# Redesigning an antibody against an archaeal IrrE-like domain

The target is an IrrE N-terminal-like domain-containing protein from Archaea.

Target sequence: MVETKFDKSYVKNCIEEVVPLVEEESKLKCNLKNFGVILLSKSRLEEYTKIEDSFGGYVTGTNLFLLFNEPIGNEEATKLVLGHEVTHHAQDNSFPNFYDGVSVLEKQRKIKHDRLSPLMKLIEGDATFIERKLKEKYFKHAMMSIGESPMAPYEFFQDLDYLSWANILEKKFNGNRRDINELYTAPIEELVKIFRE

Starting antibody Fv, with heavy (HC) and light (LC) chains each numbered sequentially: VH: QVQLQQSGPELVRPGVSVKISCKGSGYTFTDDDMHWVKQSHAESLEWIGVIDPEDGETNYNQKFKDKATMTVDISSSTAYLELARLTSEDSAIYYCARISKGPRLREYWGQGTLVTVSS VL: DIVMTQTPKFLLVSAGDKVTITCKASQSVDIELTWYQQKPGQSPKLLIYYVEAQYAGVPDRFTGSGYGTDFTFTISTVQAEDLAVYFCQQTFNHPRTFGGGTKVEIK

The two are predicted to dock like this:
Amino acid sequence: MVETKFDKSYVKNCIEEVVPLVEEESKLKCNLKNFGVILLSKSRLEEYTKIEDSFGGYVTGTNLFLLFNEPIGNEEATKLVLGHEVTHHAQDNSFPNFYDGVSVLEKQRKIKHDRLSPLMKLIEGDATFIERKLKEKYFKHAMMSIGESPMAPYEFFQDLDYLSWANILEKKFNGNRRDINELYTAPIEELVKIFRE
Amino acid sequence: QVQLQQSGPELVRPGVSVKISCKGSGYTFTDDDMHWVKQSHAESLEWIGVIDPEDGETNYNQKFKDKATMTVDISSSTAYLELARLTSEDSAIYYCARISKGPRLREYWGQGTLVTVSS
Amino acid sequence: DIVMTQTPKFLLVSAGDKVTITCKASQSVDIELTWYQQKPGQSPKLLIYYVEAQYAGVPDRFTGSGYGTDFTFTISTVQAEDLAVYFCQQTFNHPRTFGGGTKVEIK
Repeated sequence: MVETKFDKSYVKNCIEEVVPLVEEESKLKCNLKNFGVILLSKSRLEEYTKIEDSFGGYVTGTNLFLLFNEPIGNEEATKLVLGHEVTHHAQDNSFPNFYDGVSVLEKQRKIKHDRLSPLMKLIEGDATFIERKLKEKYFKHAMMSIGESPMAPYEFFQDLDYLSWANILEKKFNGNRRDINELYTAPIEELVKIFRE
Repeated sequence: QVQLQQSGPELVRPGVSVKISCKGSGYTFTDDDMHWVKQSHAESLEWIGVIDPEDGETNYNQKFKDKATMTVDISSSTAYLELARLTSEDSAIYYCARISKGPRLREYWGQGTLVTVSS
Repeated sequence: DIVMTQTPKFLLVSAGDKVTITCKASQSVDIELTWYQQKPGQSPKLLIYYVEAQYAGVPDRFTGSGYGTDFTFTISTVQAEDLAVYFCQQTFNHPRTFGGGTKVEIK
């Protein structure tokens, strides 16, 4: 029995598989002819992303992806984490001004990854929505285990705020990608209204 | 077309001050930071500091804090580096470099300004 | 200040050879590591940033790797036009600091 080595080459192959799936589900384009992957310890990944319990990251404005340097579960779970980050690349590639706006707001407020920001709710809610579509259609058997935890379905490890934002987008737009993609050029006041419960 | 045009070479005596200019064109001057770098010889690059043209905020390498003063003139899209009380140790090529503020890296270098301090 | 120690200081190679340059940081710089090329008489040119990200227009033969304190820059098949001094730079902490440079000559 041959075991697949968890290294940069393995992760790059996963990204290459996921790219067309993200493009199909999001109706956004990627630009990843040449891309890089950095495998990081948990503490280094959290330090860079400023997100507690982060398993992956996308470096805005680049073709560079970050991933936890150990298997987080089965291959389908790895592909879902990467699908989330590839969605961020597709968002950034399609709406660079929106992502620049996130950076400006974070600088002004001195808060990185501000969960109260409607800009953050959109990019993470939509990425989680796409991730959910990928799971339902392609990666139904994704299972995770983190640290000493037993293997459990991927959903057990998803961020509850992200899920709630994804649910708002699905409920208000019935998954219509044109309507959701138009939000990236909408006034911030509209985003506040949409994510008000 | 992005260009950073620096002022011409300076030949000066010790003790004099010099002010180097770096004029940016082909982009919105306040969109990016301006960095200054000293090259004493082919294998010695030293970061002097950075200035944000939007508000004039600076961050200096401590080594240069009492030597260098960075300023900008937004109306002329020009950054300046002033070097005080020059000595032979200040003889070098000085570069300006435009580097993006945000996550999208845009980086352009001026052609360099040779400063020669002779006794 | 974070000291960047770059080796070797000089390489004489033939066209088609693989070039490897290393850069060590005195403390972790995470992934904030940049590689520059400076050809004779020119300003430095950005090749690679964030360890592995290629700047626009940079040929595929230029690659980087590493993490934390240990970084490697590679030219897979060196060309005659790659004659230059190469510098690493950390951007993790101010002041930003450069390595001492590696002069690459093609015989």

Every structure here is a model, and every gain or loss a computed estimate rather than a measurement.

## The light-chain loops and their HC neighbors

Q: What is the predicted binding consequence of HC G102T with LC A53M?

A: Improvement, and a large one. Neither original residue has a steady contact. Now HC Thr102, in CDR-H3, rests against target Asp100, while LC Met53, in CDR-L2, reaches target Phe35, Asn63 and Leu64. The longer side chains plausibly fill empty space, though this candidate cannot divide the credit. It becomes the running best.

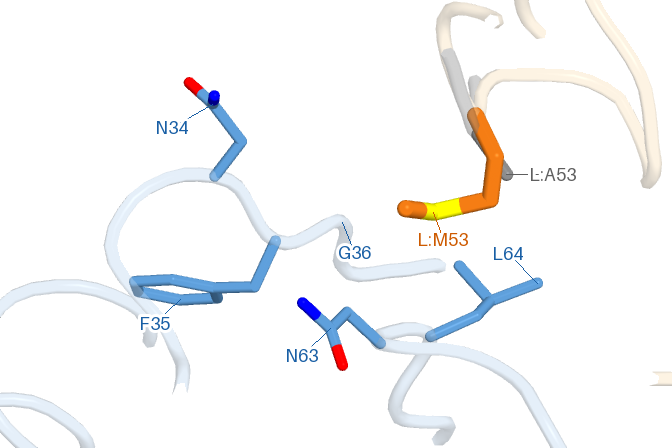
LC A53M with target Phe35, Asn63 and Leu64; in close-ups, old side chains are gray, new ones orange and target residues blue. Each close-up shows one of several predicted models, with close polar atoms joined by dashes; the description keeps to bonds found in a majority of the models.

Q: Were the binder to carry LC D30I/E52M/F92L, how would it fare against the running best?

A: Likely better. In CDR-L1, Ile30 removes a negative charge beside target Glu47 and lies against Glu47 and Tyr48. LC Met52 gives up a salt bridge to target Lys8 and a backbone hydrogen bond to Val37, but covers Gly36, Ile38 and Leu64, a largely nonpolar patch of strand. LC Leu92 makes no lasting contact. Less repulsion and better hydrophobic packing may both help, and all three substitutions carry forward.

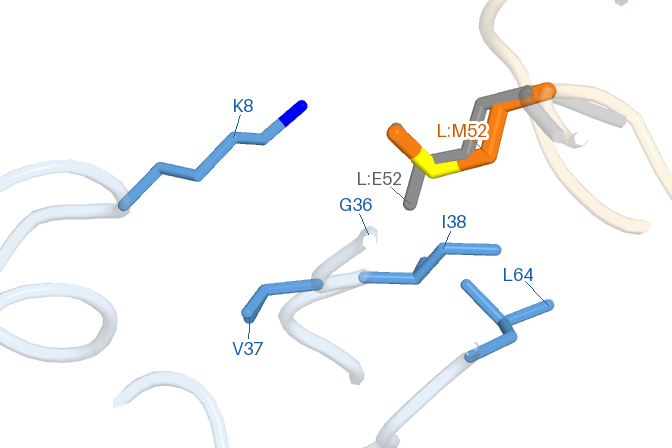
LC E52M with target Lys8, Gly36, Val37, Ile38 and Leu64.

Q: Does LC S28K make this a better binder?

A: No, it is predicted to be far worse. Ser28, in CDR-L1, only grazes target Glu47. Lysine forms a salt bridge there but also approaches the positive target Arg44, and framework LC Tyr67 loses its hydrogen bond to Glu47. Those costs apparently outweigh the new pairing.

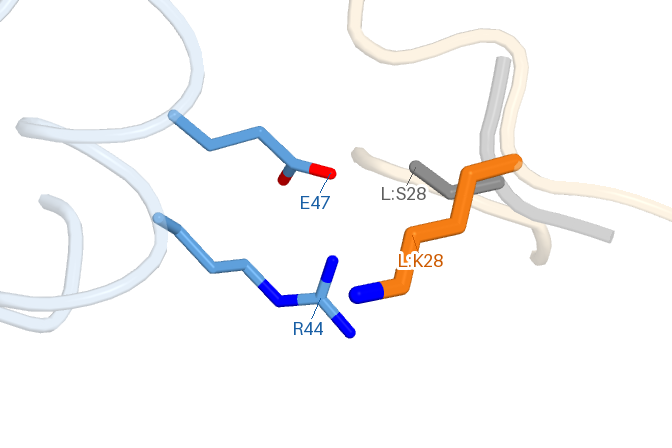
LC S28K with target Arg44 and Glu47.

Q: What verdict describes the predicted effect of LC S28Q/Y50T on binding?

A: Decline, a steep one. Gln28 brushes target Glu47 much as serine does. In CDR-L2, Tyr50 spans target loop residues Val59 and Thr62, while the smaller threonine reaches only Thr62. HC Arg104 also loses touch with target Gly61, and LC Tyr67 loses its bond to Glu47. Removing the ring may matter, but it is not tested alone.

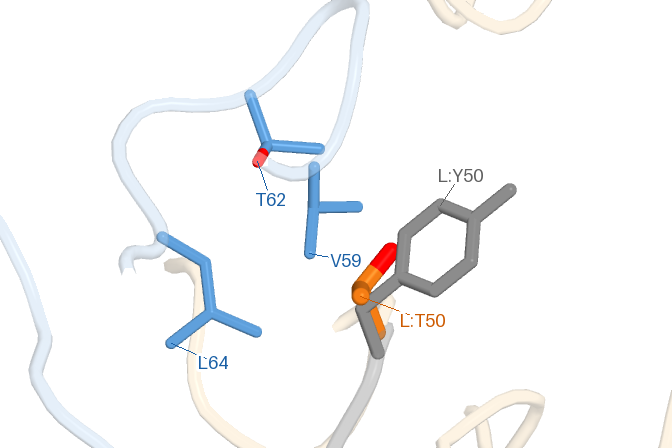
LC Y50T with target Val59, Thr62 and Leu64.

Q: How would a binder carrying HC R104H and LC I30W/I31L compare with the running best?

A: Likely worse. HC Arg104, in CDR-H3, forms salt bridges with target Asp92 and Asp100; histidine, usually neutral, offers hydrogen bonds instead. LC Trp30 adds a hydrogen bond to target Glu47 and contact with Lys50, while LC Leu31 trades target Val59 for Leu66. Weaker charge pairing is one possible explanation.

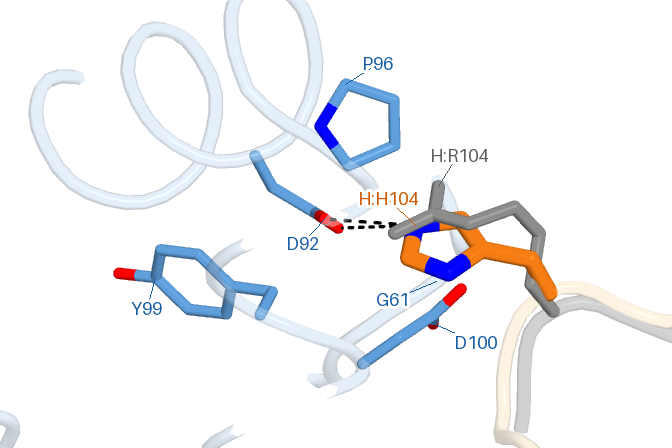
HC R104H with target Gly61, Asp92, Pro96 and Asp100.

## CDR-L2, CDR-H3 and the surrounding contacts

Q: Do HC K101S and LC Y50M/M52V improve the binder?

A: No, the prediction is much worse. HC position 101 loses its faint contact with target Lys107. LC Met50 merely skims the target where tyrosine sits against Val59 and Thr62, and the shorter LC Val52 keeps target Ile38 and Leu64 but misses Gly36. LC Ile31 also loses Val59, suggesting a generally looser fit.

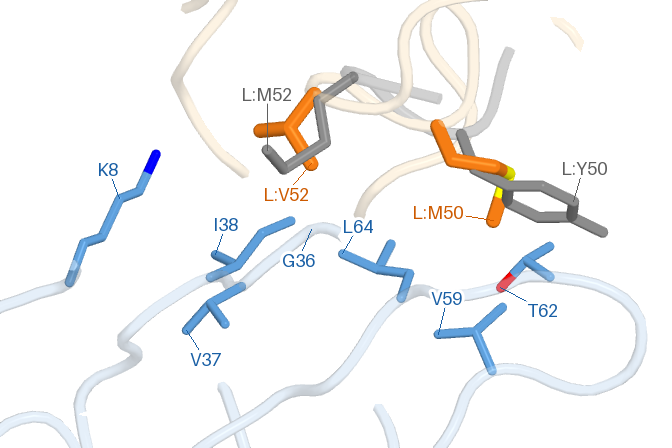
LC Y50M/M52V with target Gly36, Ile38, Val59, Thr62 and Leu64.

Q: What is expected for binding with HC P103H and LC Y49W?

A: Decline, by a wide margin. Both original residues touch the target only lightly. HC His103 hydrogen-bonds to the backbone of target Thr60 and contacts Lys107, and framework LC Trp49 settles against target Thr62, although HC Arg104 loses Gly61. These mostly added contacts do not explain the result; proline's rigidity may help shape CDR-H3.

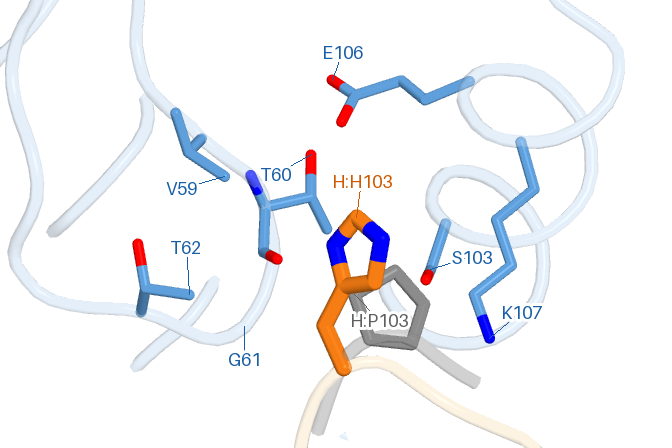
HC P103H with target Thr60, Gly61, Thr62 and Lys107.

Q: Were the binder to carry HC K101T and LC S28N, how would it fare?

A: Likely far worse than the running best. HC Thr101 stays at the fringe of target Lys107, as lysine does. LC Asn28 gains a hydrogen bond to target Glu47, but LC Ile30 comes away from Tyr48. The polar gain may come at the expense of nearby packing.

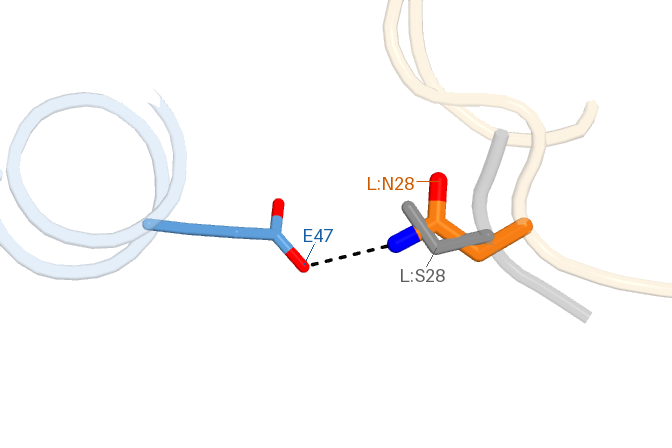
LC S28N with target Glu47.

Q: Does combining HC R104L with LC S28D/M53T make a better binder?

A: No, a far worse one by prediction. The model cannot place it reliably, so its contacts are unknown. Chemically, leucine cannot form HC Arg104's salt bridges, LC Asp28 would bring negative charge near target Glu47, and threonine lacks LC Met53's reach. Any of these could contribute.

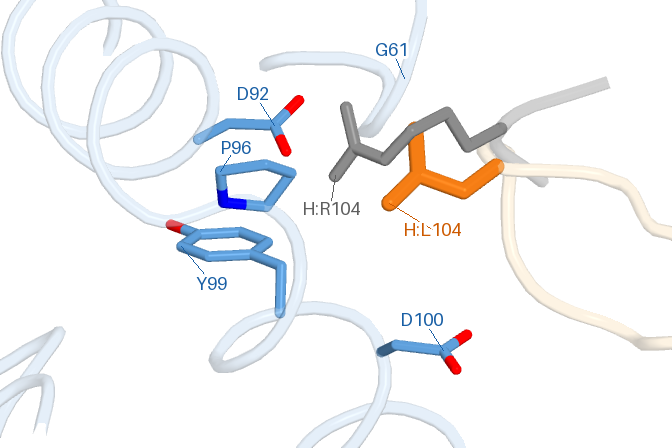
HC R104L with target Asp92, Pro96 and Asp100.

Q: What verdict sums up the modelled effect of HC T102F/P103L with LC I31G?

A: Decline, a severe one, with no dependable binding arrangement. The candidate puts a bulky ring where HC Thr102 meets target Asp100, removes the neighboring proline's constraint, and strips away the LC side chain touching target Tyr48 and Val59. Their effects cannot be separated.

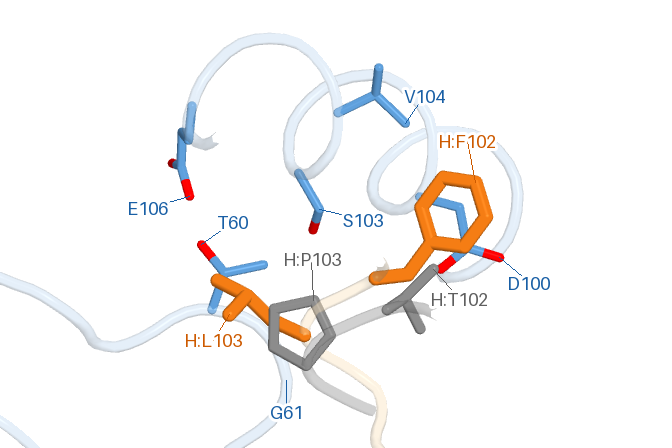
HC T102F/P103L with target Thr60, Gly61, Asp100 and Ser103.

## CDR-L1 and CDR-H3 against the target helices

Q: With LC I30L, how would the binder fare against the running best?

A: Likely better. Both side chains lie against target Glu47 and Tyr48, so the contacts alone do not explain the gain. Leucine branches farther from the backbone and may fit this helical surface more comfortably. This candidate becomes the running best.

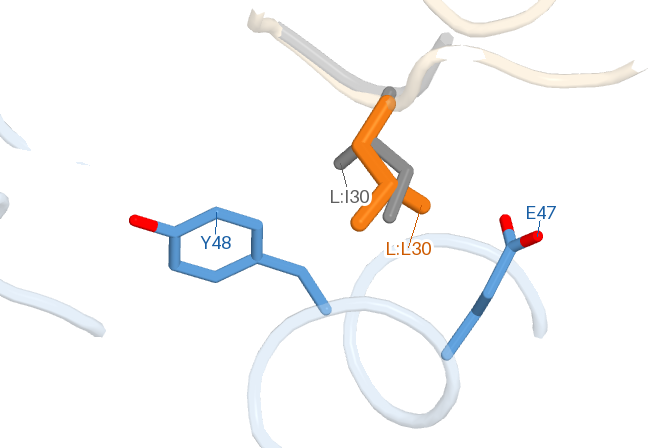
LC I30L with target Glu47 and Tyr48.

Q: Do HC R104Y and LC L30Y/M52F make this a better binder?

A: No, it is expected to be much worse, and its placement is uncertain. Tyrosine removes the HC charge that pairs with target Asp92 and Asp100. The LC rings may also fit poorly where leucine meets target Tyr48 and flexible methionine meets Ile38 and Leu64.

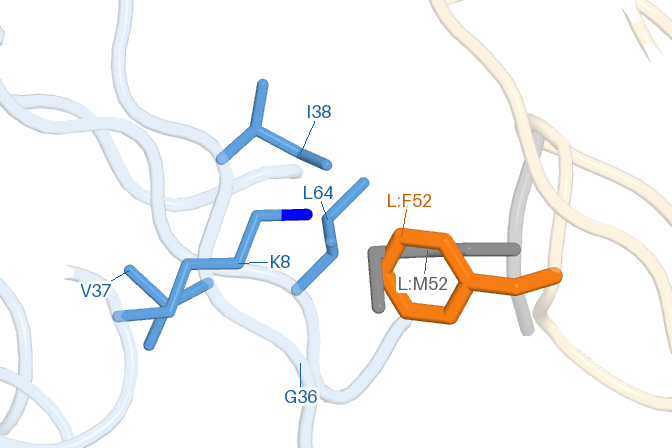
LC M52F with target Gly36, Ile38 and Leu64.

Q: What is the predicted binding consequence of HC R104K?

A: Decline. Lysine keeps the salt bridges to target Asp92 and Asp100 and the contacts with Gly61 and Pro96. With the same partners and charge, the difference probably lies in geometry: arginine's broad, flat guanidinium group may engage the aspartates better.

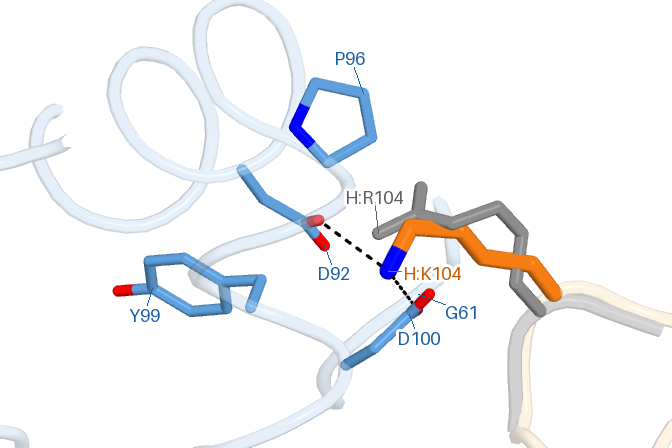
HC R104K with target Gly61, Asp92, Pro96 and Asp100.

Q: Were the binder to carry HC T102H/R104Y and LC L30V, how would it compare?

A: Likely far worse than the running best, with no trustworthy model of the complex. Both HC residues facing target Asp100 change, and valine shortens the LC side chain beside target Glu47 and Tyr48. Losing arginine is a plausible cause, though not isolated here.

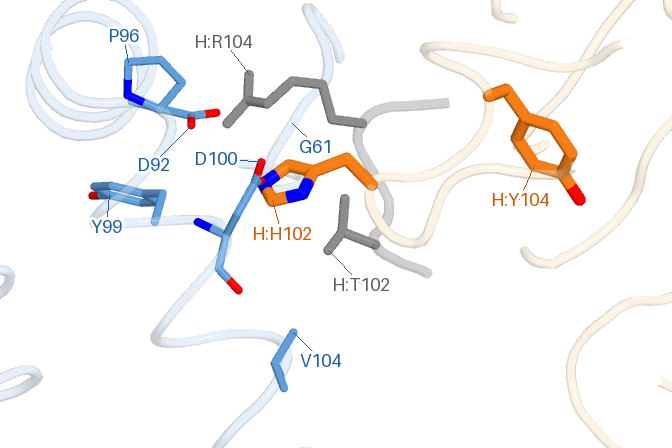
HC T102H/R104Y, laid onto the earlier design's pose, with target Asp92, Pro96 and Asp100.

## Around the target's Thr60–Asn63 loop

Q: Does LC M53A improve this binder?

A: No, it is computed to be far worse. Restoring the starting alanine keeps contact with target Leu64 but loses Asn63, and LC Ser28 loses a hydrogen bond it makes to target Glu47 in the running best. This lone reversal shows that Met53 matters in the model, probably through its reach.

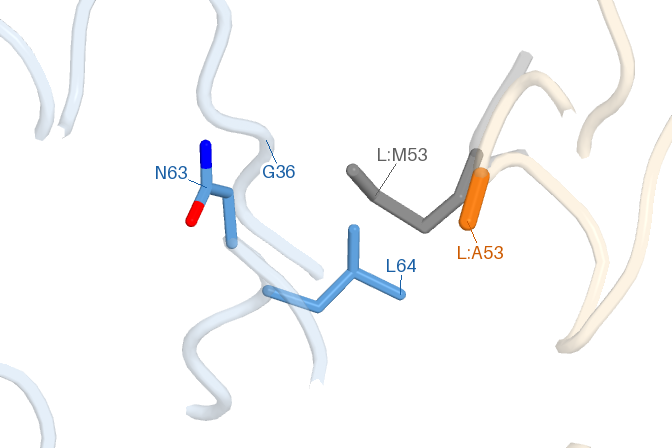
LC M53A with target Gly36, Asn63 and Leu64.

Q: Which word captures the predicted effect of HC R104W on binding?

A: Decline, a large one. Tryptophan contacts target Gly61 and Thr62 and hydrogen-bonds to Asp92, but abandons Pro96 and Asp100 and forms no salt bridge. Bulk appears to be a poor replacement for charge at this acidic site.

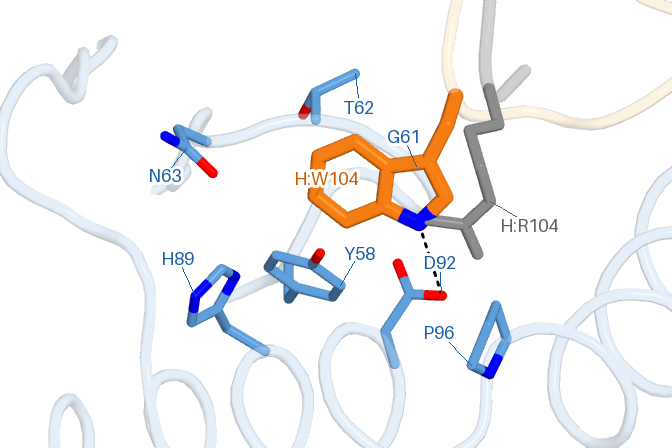
HC R104W with target Gly61, Thr62, Asp92 and Pro96.

Q: How would a binder with HC T102N fare against the running best?

A: Likely far worse. Threonine rests against target Asp100, whereas asparagine only grazes Gly61. HC Pro103 gains contact with target Gly61 and Thr62, while HC Arg104 loses Pro96. Threonine's compact, branched shape may help hold CDR-H3 in position.

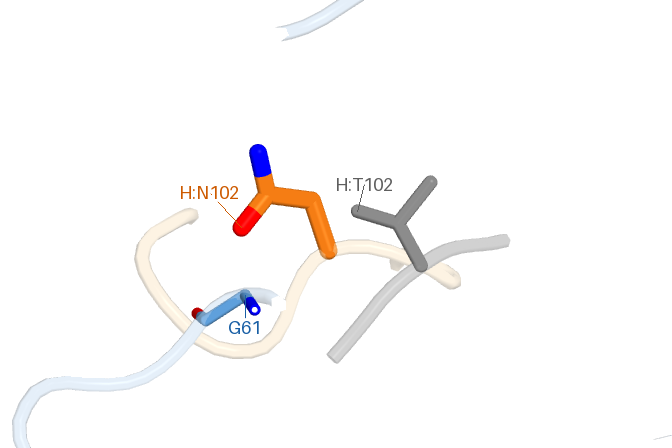
HC T102N with target Gly61, the old binder laid onto the new pose.

## What this target wants

The best design overall is the LC I30L candidate, which differs from the start by HC G102T and LC D30L/E52M/A53M/F92L. It is predicted to bind far better than the start, with a confidently modelled interface.

Final sequence: VH: QVQLQQSGPELVRPGVSVKISCKGSGYTFTDDDMHWVKQSHAESLEWIGVIDPEDGETNYNQKFKDKATMTVDISSSTAYLELARLTSEDSAIYYCARISKTPRLREYWGQGTLVTVSS VL: DIVMTQTPKFLLVSAGDKVTITCKASQSVLIELTWYQQKPGQSPKLLIYYVMMQYAGVPDRFTGSGYGTDFTFTISTVQAEDLAVYFCQQTLNHPRTFGGGTKVEIK

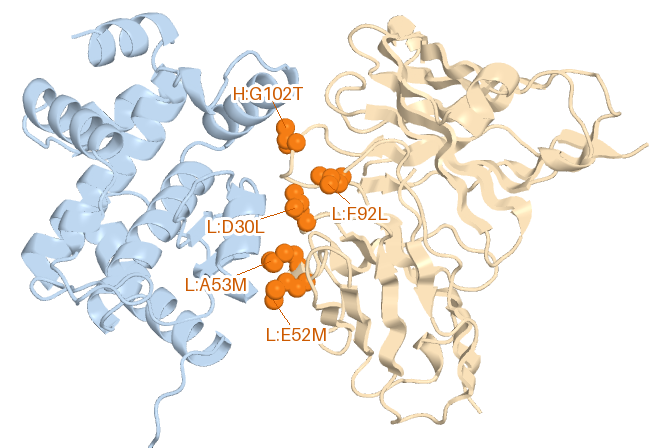
The final complex, with the target pale blue, the binder pale orange and side chains that differ from the start as orange spheres.

In CDR-H3, the predictions favor arginine at HC 104, pairing with target Asp92 and Asp100, and threonine at HC 102, against Asp100. Even lysine falls short of that arginine.

On the light chain, they favor nonpolar coverage: leucine at LC 30 against target Glu47 and Tyr48, and long, flexible methionines at LC 52 and 53 around target Ile38, Asn63 and Leu64. A small serine suits LC 28. LC Ile31 and Tyr50 meet target Val59 and seem worth keeping, as does HC Pro103, though none is changed alone. LC Val51 and Tyr67, never varied, contact target Ile38 and the Arg44–Glu47 region respectively.

The predictions argue against shortening LC Met53, lengthening LC Ser28, replacing HC Arg104 and, less directly, placing negative charge beside target Glu47. A new hydrogen bond or salt bridge is not enough on its own: several candidates gain one, lose a neighboring contact and are predicted to bind worse.